Side-chain edits in a nanobody modelled against a DNA-binding protein

Target, a DNA-binding protein or one domain of it: MLEEKEYKAFMALAKSIRAGQDIRKEYGNDYRIENMVVFAGALHTAYIELYNNWPSVKEVYASLYKLQRHGLVNVNKRGRYRSASFGLSQKGIEYIKSLKGAK

Starting nanobody (VHH): QVQLVESGGGLVQAGDSLRLACAASGITLGDYLVGWFRQAPGKEREYIARISWSDGKTYYADSVKGRYTISRDNAKNTAYLQMNSLKPEDTANYYCAAKRGSRGYRESYYDEYWGQGTQVTVSS

Backbone model:
Amino acid sequence: MLEEKEYKAFMALAKSIRAGQDIRKEYGNDYRIENMVVFAGALHTAYIELYNNWPSVKEVYASLYKLQRHGLVNVNKRGRYRSASFGLSQKGIEYIKSLKGAK
Amino acid sequence: QVQLVESGGGLVQAGDSLRLACAASGITLGDYLVGWFRQAPGKEREYIARISWSDGKTYYADSVKGRYTISRDNAKNTAYLQMNSLKPEDTANYYCAAKRGSRGYRESYYDEYWGQGTQVTVSS
């Protein structure tokens, strides 16, 4: 269903969200996964390290918008701000669960 | 302003070694992943090596693994690419890039910088 690029971008997003939850939990803030957002800059860094590949930020944005069209990712653009932030949709959360549970 | 300046390129013979340097100003390179890329005439740019900002883990493309070593000297704000056993196929323009490290969620800026390149030519 997902092409390899989109899958890698999705997994980088999921990993970045989990890392953010862990950071907030260290400071006593237990944020639910559906309330977490990540900016493309952090996601791009996560992608590079996770997959030993260095796509352009533009390519990563393209994958994230394809994921939004598949209903897996929510995009938050606040007016004319410079950077969009990205979160997991409910469908995206279910997709992660299905990957873990399929084994 | 931020600058990455590559140096150390030149003309060498097959079997020789070269050390490229990527000197940074305007940023603290220890907060950045550093990558090396190369582009031969008429070919697509190739991602060949990386050193991570946080733990120093490295990556090498199969085409250079075992012959190239990436390193970083944070005191000199410089990354290096040691290239050994050079082949004519290694002839390319070599670029360094720096991408800001992150704890994984709040990096809102596209802190990615590129050098101008340094030419490496390996003759038979």
């Amino acid at each position: 269903m997902l092409e390899e690029k989109e899958y890698k971008a999705f997994m980088a997003l999921a990993k970045s969200i989990r890392a953010g939850q862990d950071i907030r939990k260290e400071y006593g803030n237990d944020y639910r996964i559906e309330n977490m957002v990540v900016f493309a800059g952090a996601l791009h860094t996560a992608y590079i390290e996770l997959y030993n590949n260095w796509p352009s930020v533009k390519e990563v944005y393209a994958s994230l918008y394809k994921l939004q069209r598949h209903g897996l990712v929510n995009v938050n653009k606040r007016g004319r701000y410079r950077s969009a932030s990205f979160g997991l949709s409910q469908k995206g959360i279910e997709y992660i669960k299905s990957l873990k549970g399929a084994k | 302003q931020v600058q990455l300046v590559e140096s150390g390129g030149g003309l060498v013979q097959a079997g020789d070694s070269l050390r490229l340097a990527c000197a940074a100003s305007g940023i603290t390179l220890g907060d950045y992943l550093v990558g090396w890329f190369r582009q031969a005439p008429g070919k697509e740019r190739e991602y060949i090596a990386r050193i991570s900002w946080s733990d120093g883990k490295t990556y090498y493309a199969d085409s250079v693994k075992g012959r190239y070593t990436i390193s970083r000297d944070n005191a000199k704000n410089t990354a290096y690419l040691q290239m050994n056993s050079l082949k004519p196929e290694d002839t390319a323009n070599y670029y360094c890039a720096a991408k800001r490290g992150s704890r994984g969620y709040r990096e809102s800026y596209y802190d990615e910088y590129w050098g101008q390149g340094t030419q490496v030519t390996v003759s038979s």

The site combines helical target residues, including His44, Thr45, Ile48 and Glu49, with loop residues such as Phe39, Asn52 and Trp54. The binder meets it with all three CDRs and framework residues Phe37 and Tyr47. Numbering is sequential along each chain, with no antibody scheme, and edits always refer to the binder. All structures and binding effects, however plausible, are computed rather than measured. The starting nanobody is the first lead.

(1) L33V and G35R alter CDR1, where Leu33 lies against target Thr45, Ile48 and Glu49 and Gly35 grazes target Trp54. R106N removes a CDR3 positive charge near target Arg24. The variant underperforms the current lead badly in silico. No reliable pose emerges, so the cause is uncertain, although arginine may not fit where glycine sat.

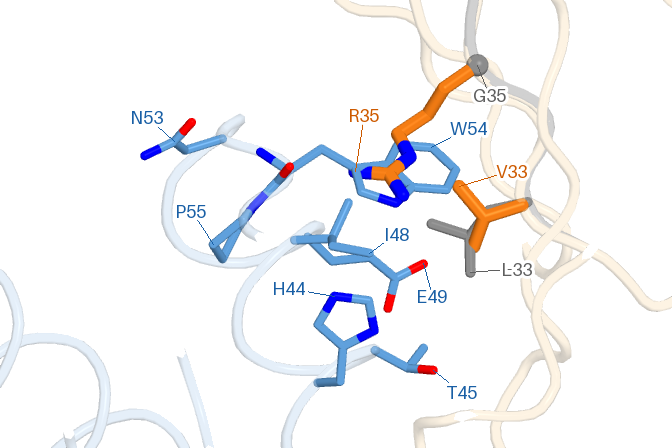
L33V and G35R laid onto the earlier pose near target Thr45, Ile48, Glu49 and Trp54, with old side chains gray, new ones orange and target residues blue. Throughout, dashed lines are the polar contacts of just the one model drawn; the discussion ignores those that don't recur across predictions.

(2) Y59E changes a CDR2 contact with target Asn52. In CDR3, K99V shortens a residue touching target His44 and Trp54, and Y105F alters one touching Gly20, Ile23 and Val38. Predicted affinity falls. Glu59 still meets target Asn52, but Val99 misses His44, and Phe105 shifts toward Arg24, losing its backbone bond to Phe39. Poorer CDR3 seating may be responsible.

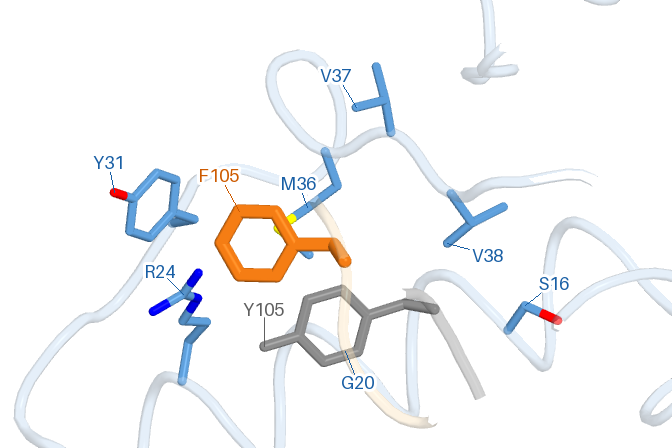
Y105F near target Gly20, Arg24 and Val38.

(3) R50G and Y59G strip CDR2 side chains that meet target Asn52; Arg50 also lies on Ile48 and Trp54. E112P removes a CDR3 hydrogen bond to target Trp54. The combination is predicted to be damaging. Gly50 and Pro112 make no lasting contact and Gly59 only brushes the target, probably leaving this patch poorly covered.

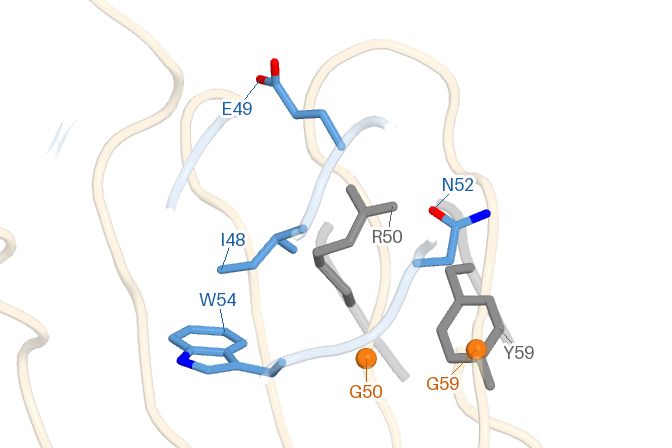
R50G and Y59G beside target Ile48, Asn52 and Trp54.

(4) S102Y, S108G and E112F replace CDR3 residues touching target Ala42 and Thr45, Phe39, and Trp54, respectively. This variant comes out behind in the prediction. Tyr102 reaches target Lys15, Ala46 and Glu49, but Gly108 leaves Phe39, and Phe112 rests on Trp54 without a hydrogen bond. The added aromatic packing apparently fails to offset the losses.

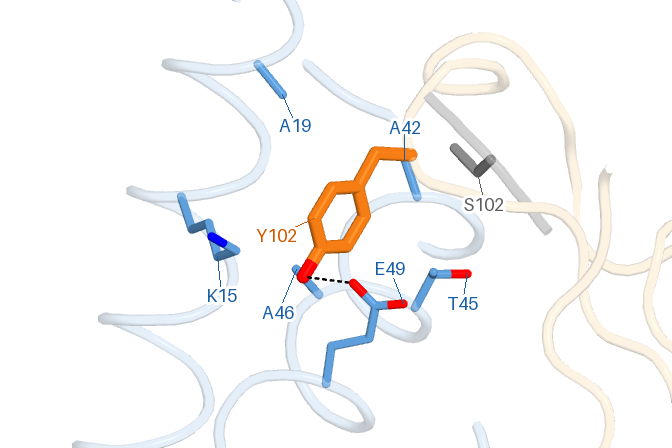
S102Y among target Lys15, Thr45, Ala46 and Glu49.

(5) K99L, S102M and S108D change CDR3 residues lying against target His44 and Trp54, Ala42 and Thr45, and Phe39, respectively. The variant outperforms the current lead in silico, and all three edits carry forward. Leu99 and Asp108 keep their predecessors' partners, Met102 merely grazes Ala42, and binder Tyr110 gains a hydrogen bond to His44. Leucine may suit the aromatic surroundings by filling them without burying a charge, though its contribution is not isolated.

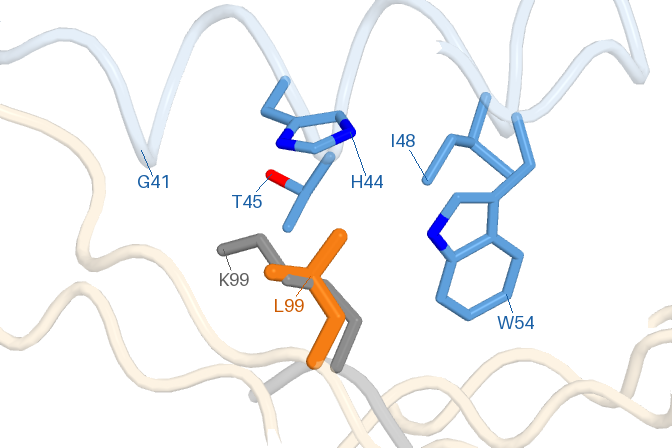
K99L beside target His44 and Trp54.

(6) R103M and Y105I replace CDR3 residues resting on target Ile23 and Arg24, respectively. Predicted affinity drops below that of the current lead. Met103 moves to target Gly20 and Val38, and Ile105 to Tyr27, while binder Tyr110 loses packing against His44 and Tyr61. The loop rearrangement may cost more than the new contacts return.

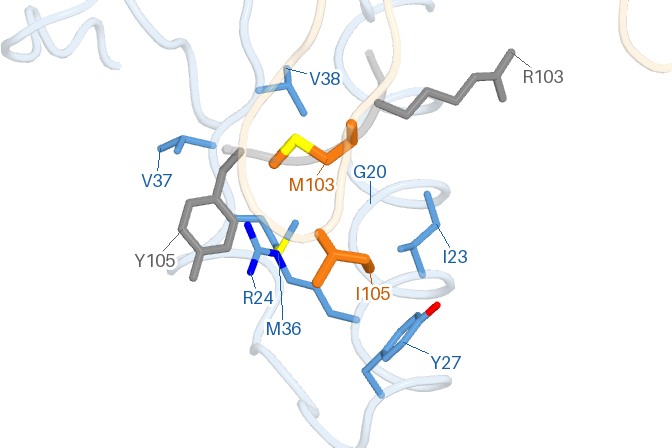
R103M and Y105I near target Gly20, Ile23, Arg24, Tyr27 and Val38.

(7) Y59S and L99A shrink the side chains touching target Asn52 and the His44–Trp54 pair, respectively. The pairing is predicted to be severely damaging. Ser59 hydrogen-bonds to target Asn52, but Ala99 reaches only Trp54. Binder Tyr110 loses packing and Glu112 its bond to Trp54, suggesting that bulk at position 99 supports neighbouring contacts.

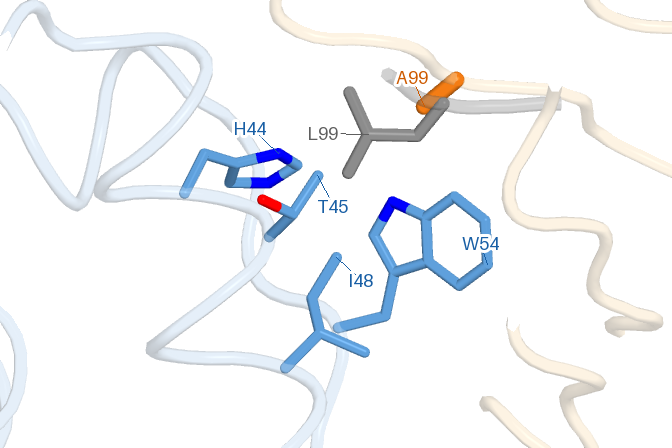
L99A near target His44 and Trp54.

(8) S52N lengthens a CDR2 residue that now only skims target Glu49, and G101A adds a methyl where CDR3 brushes target Gly41, Ala42 and Thr45. Predicted affinity rises, and both edits enter the current lead. Binder Asn52 hydrogen-bonds to Glu49, plausibly because its amide reaches farther than serine's hydroxyl. Ala101 makes little contact but may steady the loop, as binder Met102 settles onto Gly41 and Ala42 and bonds to Thr45 through its backbone.

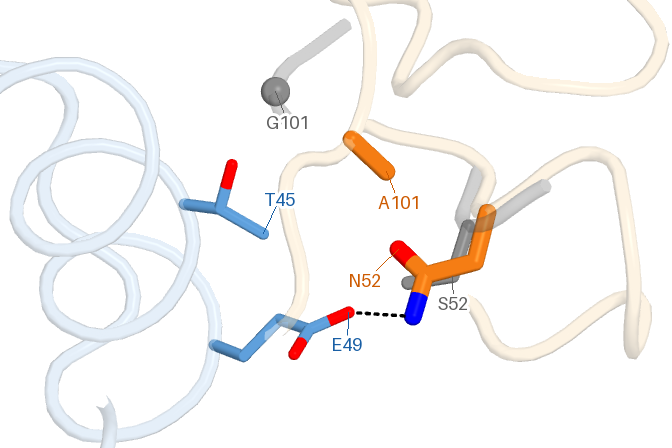
G101A and S52N near target Thr45 and Glu49, with the old binder laid onto the new pose.

(9) R50Q and L99V shorten residues packed against target Trp54 and, respectively, Ile48 and His44. Y110W enlarges a CDR3 residue that bonds to target His44 and touches Ala40, Gly41, Val57 and Tyr61. The variant comes out far behind in the prediction. Gln50 retains only its bond to target Asn52, Val99 only Trp54, and Trp110 only Val57. Leaving His44 and Ile48 less covered is a likely cause.

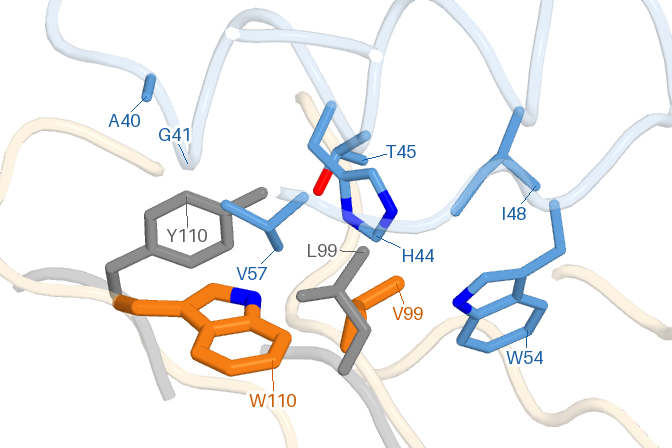
Y110W and L99V around target His44, Trp54 and Val57.

(10) V34L changes a CDR1 residue grazing target Trp54, and A101Q a CDR3 residue grazing Thr45. R50L replaces the arginine spanning target Ile48, Asn52 and Trp54. Predicted affinity falls sharply. The pose shifts: Leu50 holds only Ile48, Leu34 loses contact, Gln101 touches little, and binder Asn52 releases Glu49. Leucine probably cannot match arginine's combination of reach and hydrogen bonding.

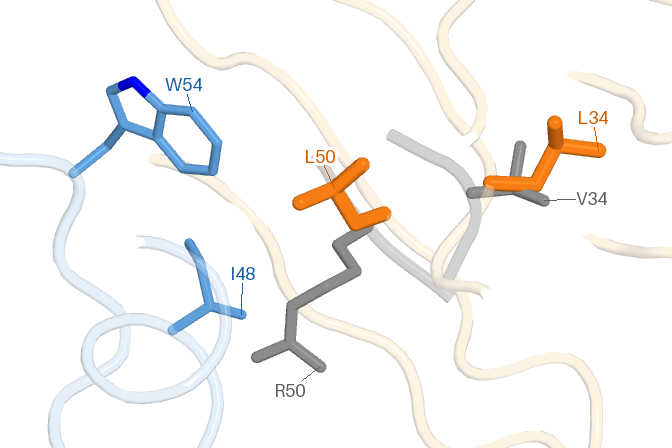
R50L and V34L near target Ile48 and Trp54, with the old binder laid onto the new pose.

(11) G30S alters a CDR1 position with no persistent target contact, and R106S removes the positive charge near target Arg24. The edits are predicted to be tolerated, without clear gain, and neither is kept. Ser106 hydrogen-bonds to Arg24 and Ser30 stays free, but binder Asp108 loses its hold on target Tyr81 and the Arg82 backbone. These effects may cancel.

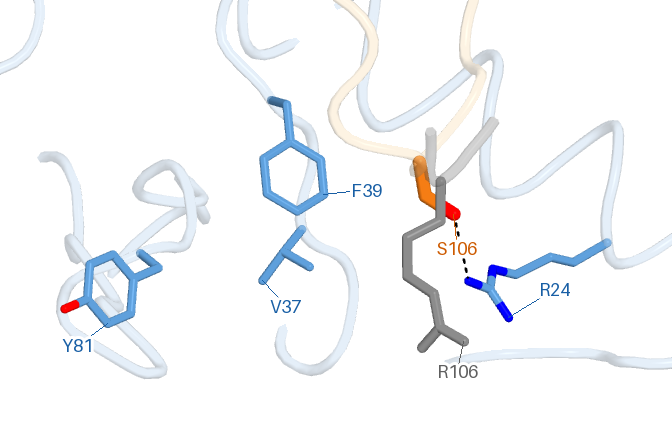
R106S near target Arg24, Val37 and Phe39.

(12) R106S, again at the position near target Arg24, is paired with E107S, whose glutamate skims target Phe39. Predicted affinity is essentially unchanged, and the current lead stands. Both serines touch the target only lightly, and binder Asp108 loses its bond to the Arg82 backbone. Relieving the like-charge pairing seems to achieve little here.

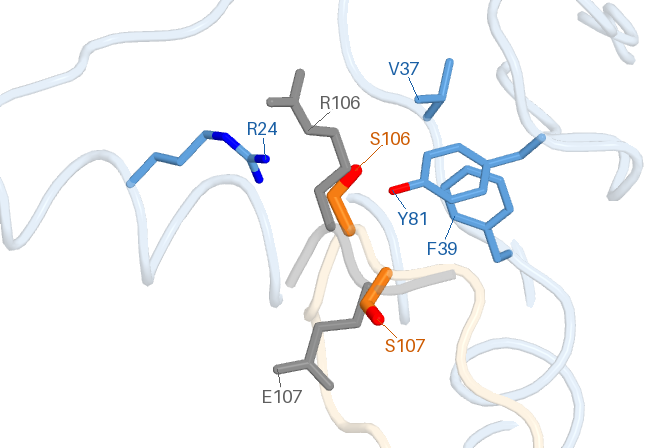
R106S and E107S near target Arg24, Phe39 and Tyr81.

(13) G35I adds bulk beside target Trp54, while Y59N and Y105V remove rings resting on target Asn52 and Ile23. In silico, the variant underperforms by a wide margin. It adopts a different pose, with Ile35 brushing Ile48 and neither Asn59 nor Val105 in stable contact. As with G35R, crowding at position 35 is possible but unproven.

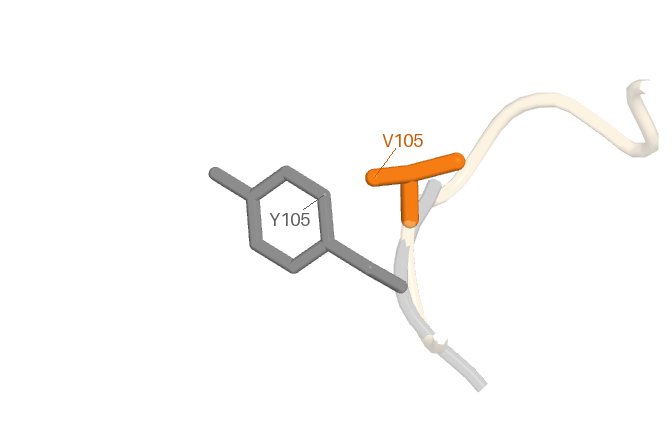
Y105V, with the old binder laid onto the new pose and no target residue close enough to draw.

(14) L33W enlarges the leucine lying on target Thr45, Ile48 and Trp54, and E112N replaces the glutamate bonded to Trp54. These edits are predicted to be strongly damaging. Trp33 turns to bond with target Glu49, which binder Asn52 gives up; Asn112 makes no lasting contact, and Leu99 leaves His44. The indole may be too large for leucine's niche.

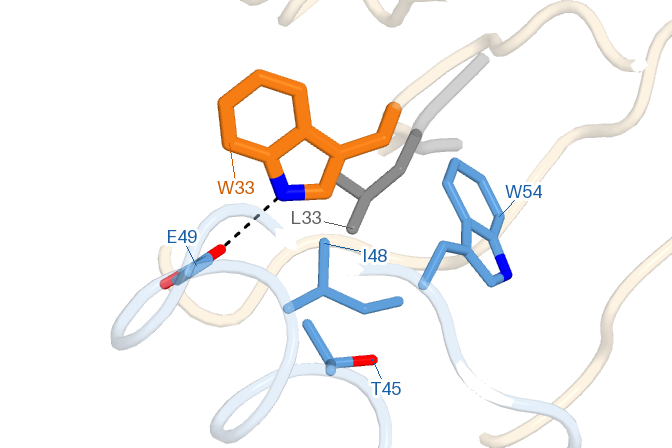
L33W among target Thr45, Ile48, Glu49 and Trp54.

(15) S54A changes a CDR2 residue with no regular target contact, alongside R106S and E107S near target Arg24 and Phe39. The variant comes out ahead in the prediction and becomes the current lead, with all three edits. Ala54 remains out of contact, and the serines only graze target Val37 or Phe39. Comparison with variant 12 points to S54A as the difference in this background, but the contacts do not explain why.

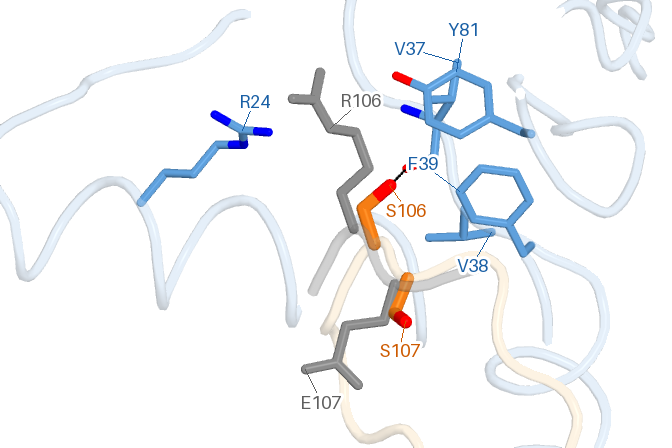
R106S and E107S near target Arg24, Val37 and Phe39.

(16) L33I changes the branching of the residue on target Ile48 and Trp54, and G104W replaces a CDR3 glycine skimming target Ser16, Ala19, Gly20 and Ile23. Predicted affinity declines. Ile33 keeps both partners and Trp104 finds none, while binder Asn52 and Arg103 both lose target Glu49. Losing these polar links may account for the decline.

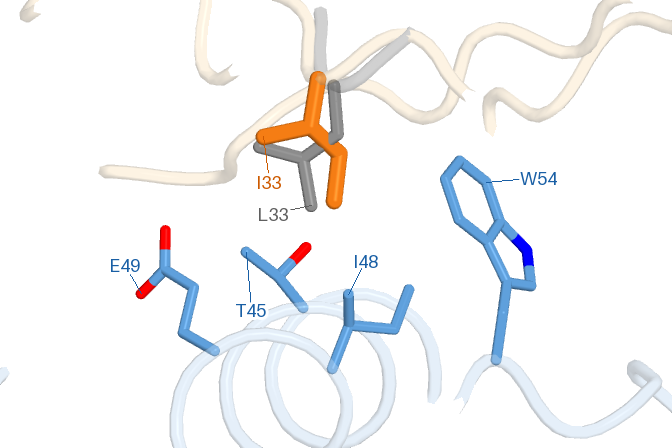
L33I near target Ile48, Glu49 and Trp54.

The best design is variant 15, with predicted binding far better than the start and a confidently modelled interface. It carries S52N, S54A, K99L, G101A, S102M, R106S, E107S and S108D.

Final sequence: QVQLVESGGGLVQAGDSLRLACAASGITLGDYLVGWFRQAPGKEREYIARINWADGKTYYADSVKGRYTISRDNAKNTAYLQMNSLKPEDTANYYCAALRAMRGYSSDYYDEYWGQGTQVTVSS

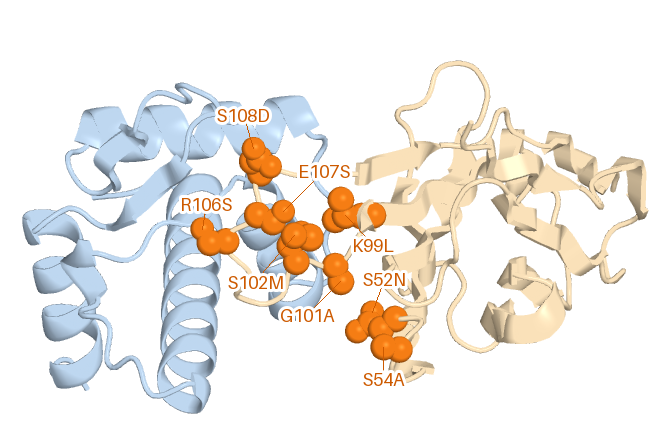
The final complex, with the target pale blue, the binder pale orange and side chains differing from the start as orange spheres.

The predictions favor a binder that surrounds target Trp54 and Ile48. Leucines at 33 and 99, Phe37, Tyr47 and the long Arg50 side chain supply the packing, and Glu112 hydrogen-bonds to Trp54. Target His44 is best served by Leu99 together with Tyr110, which both packs and hydrogen-bonds. Binder Met102 covers target Gly41 and Ala42, and Tyr47, Arg50 and Tyr59 meet target Asn52.

Charged target residues take complementary partners: Glu49 accepts a hydrogen bond from binder Asn52 and a salt bridge from Arg103, while Arg82 pairs with binder Asp108. Binder positions 106 and 107 tolerate serine.

The predictions disfavor shortening binder residues 50 or 99, replacing Leu33, Tyr59, Tyr105, Tyr110 or Glu112, and adding bulk at Gly35 or Gly104. Because these edits were always combined with others, each warning is provisional.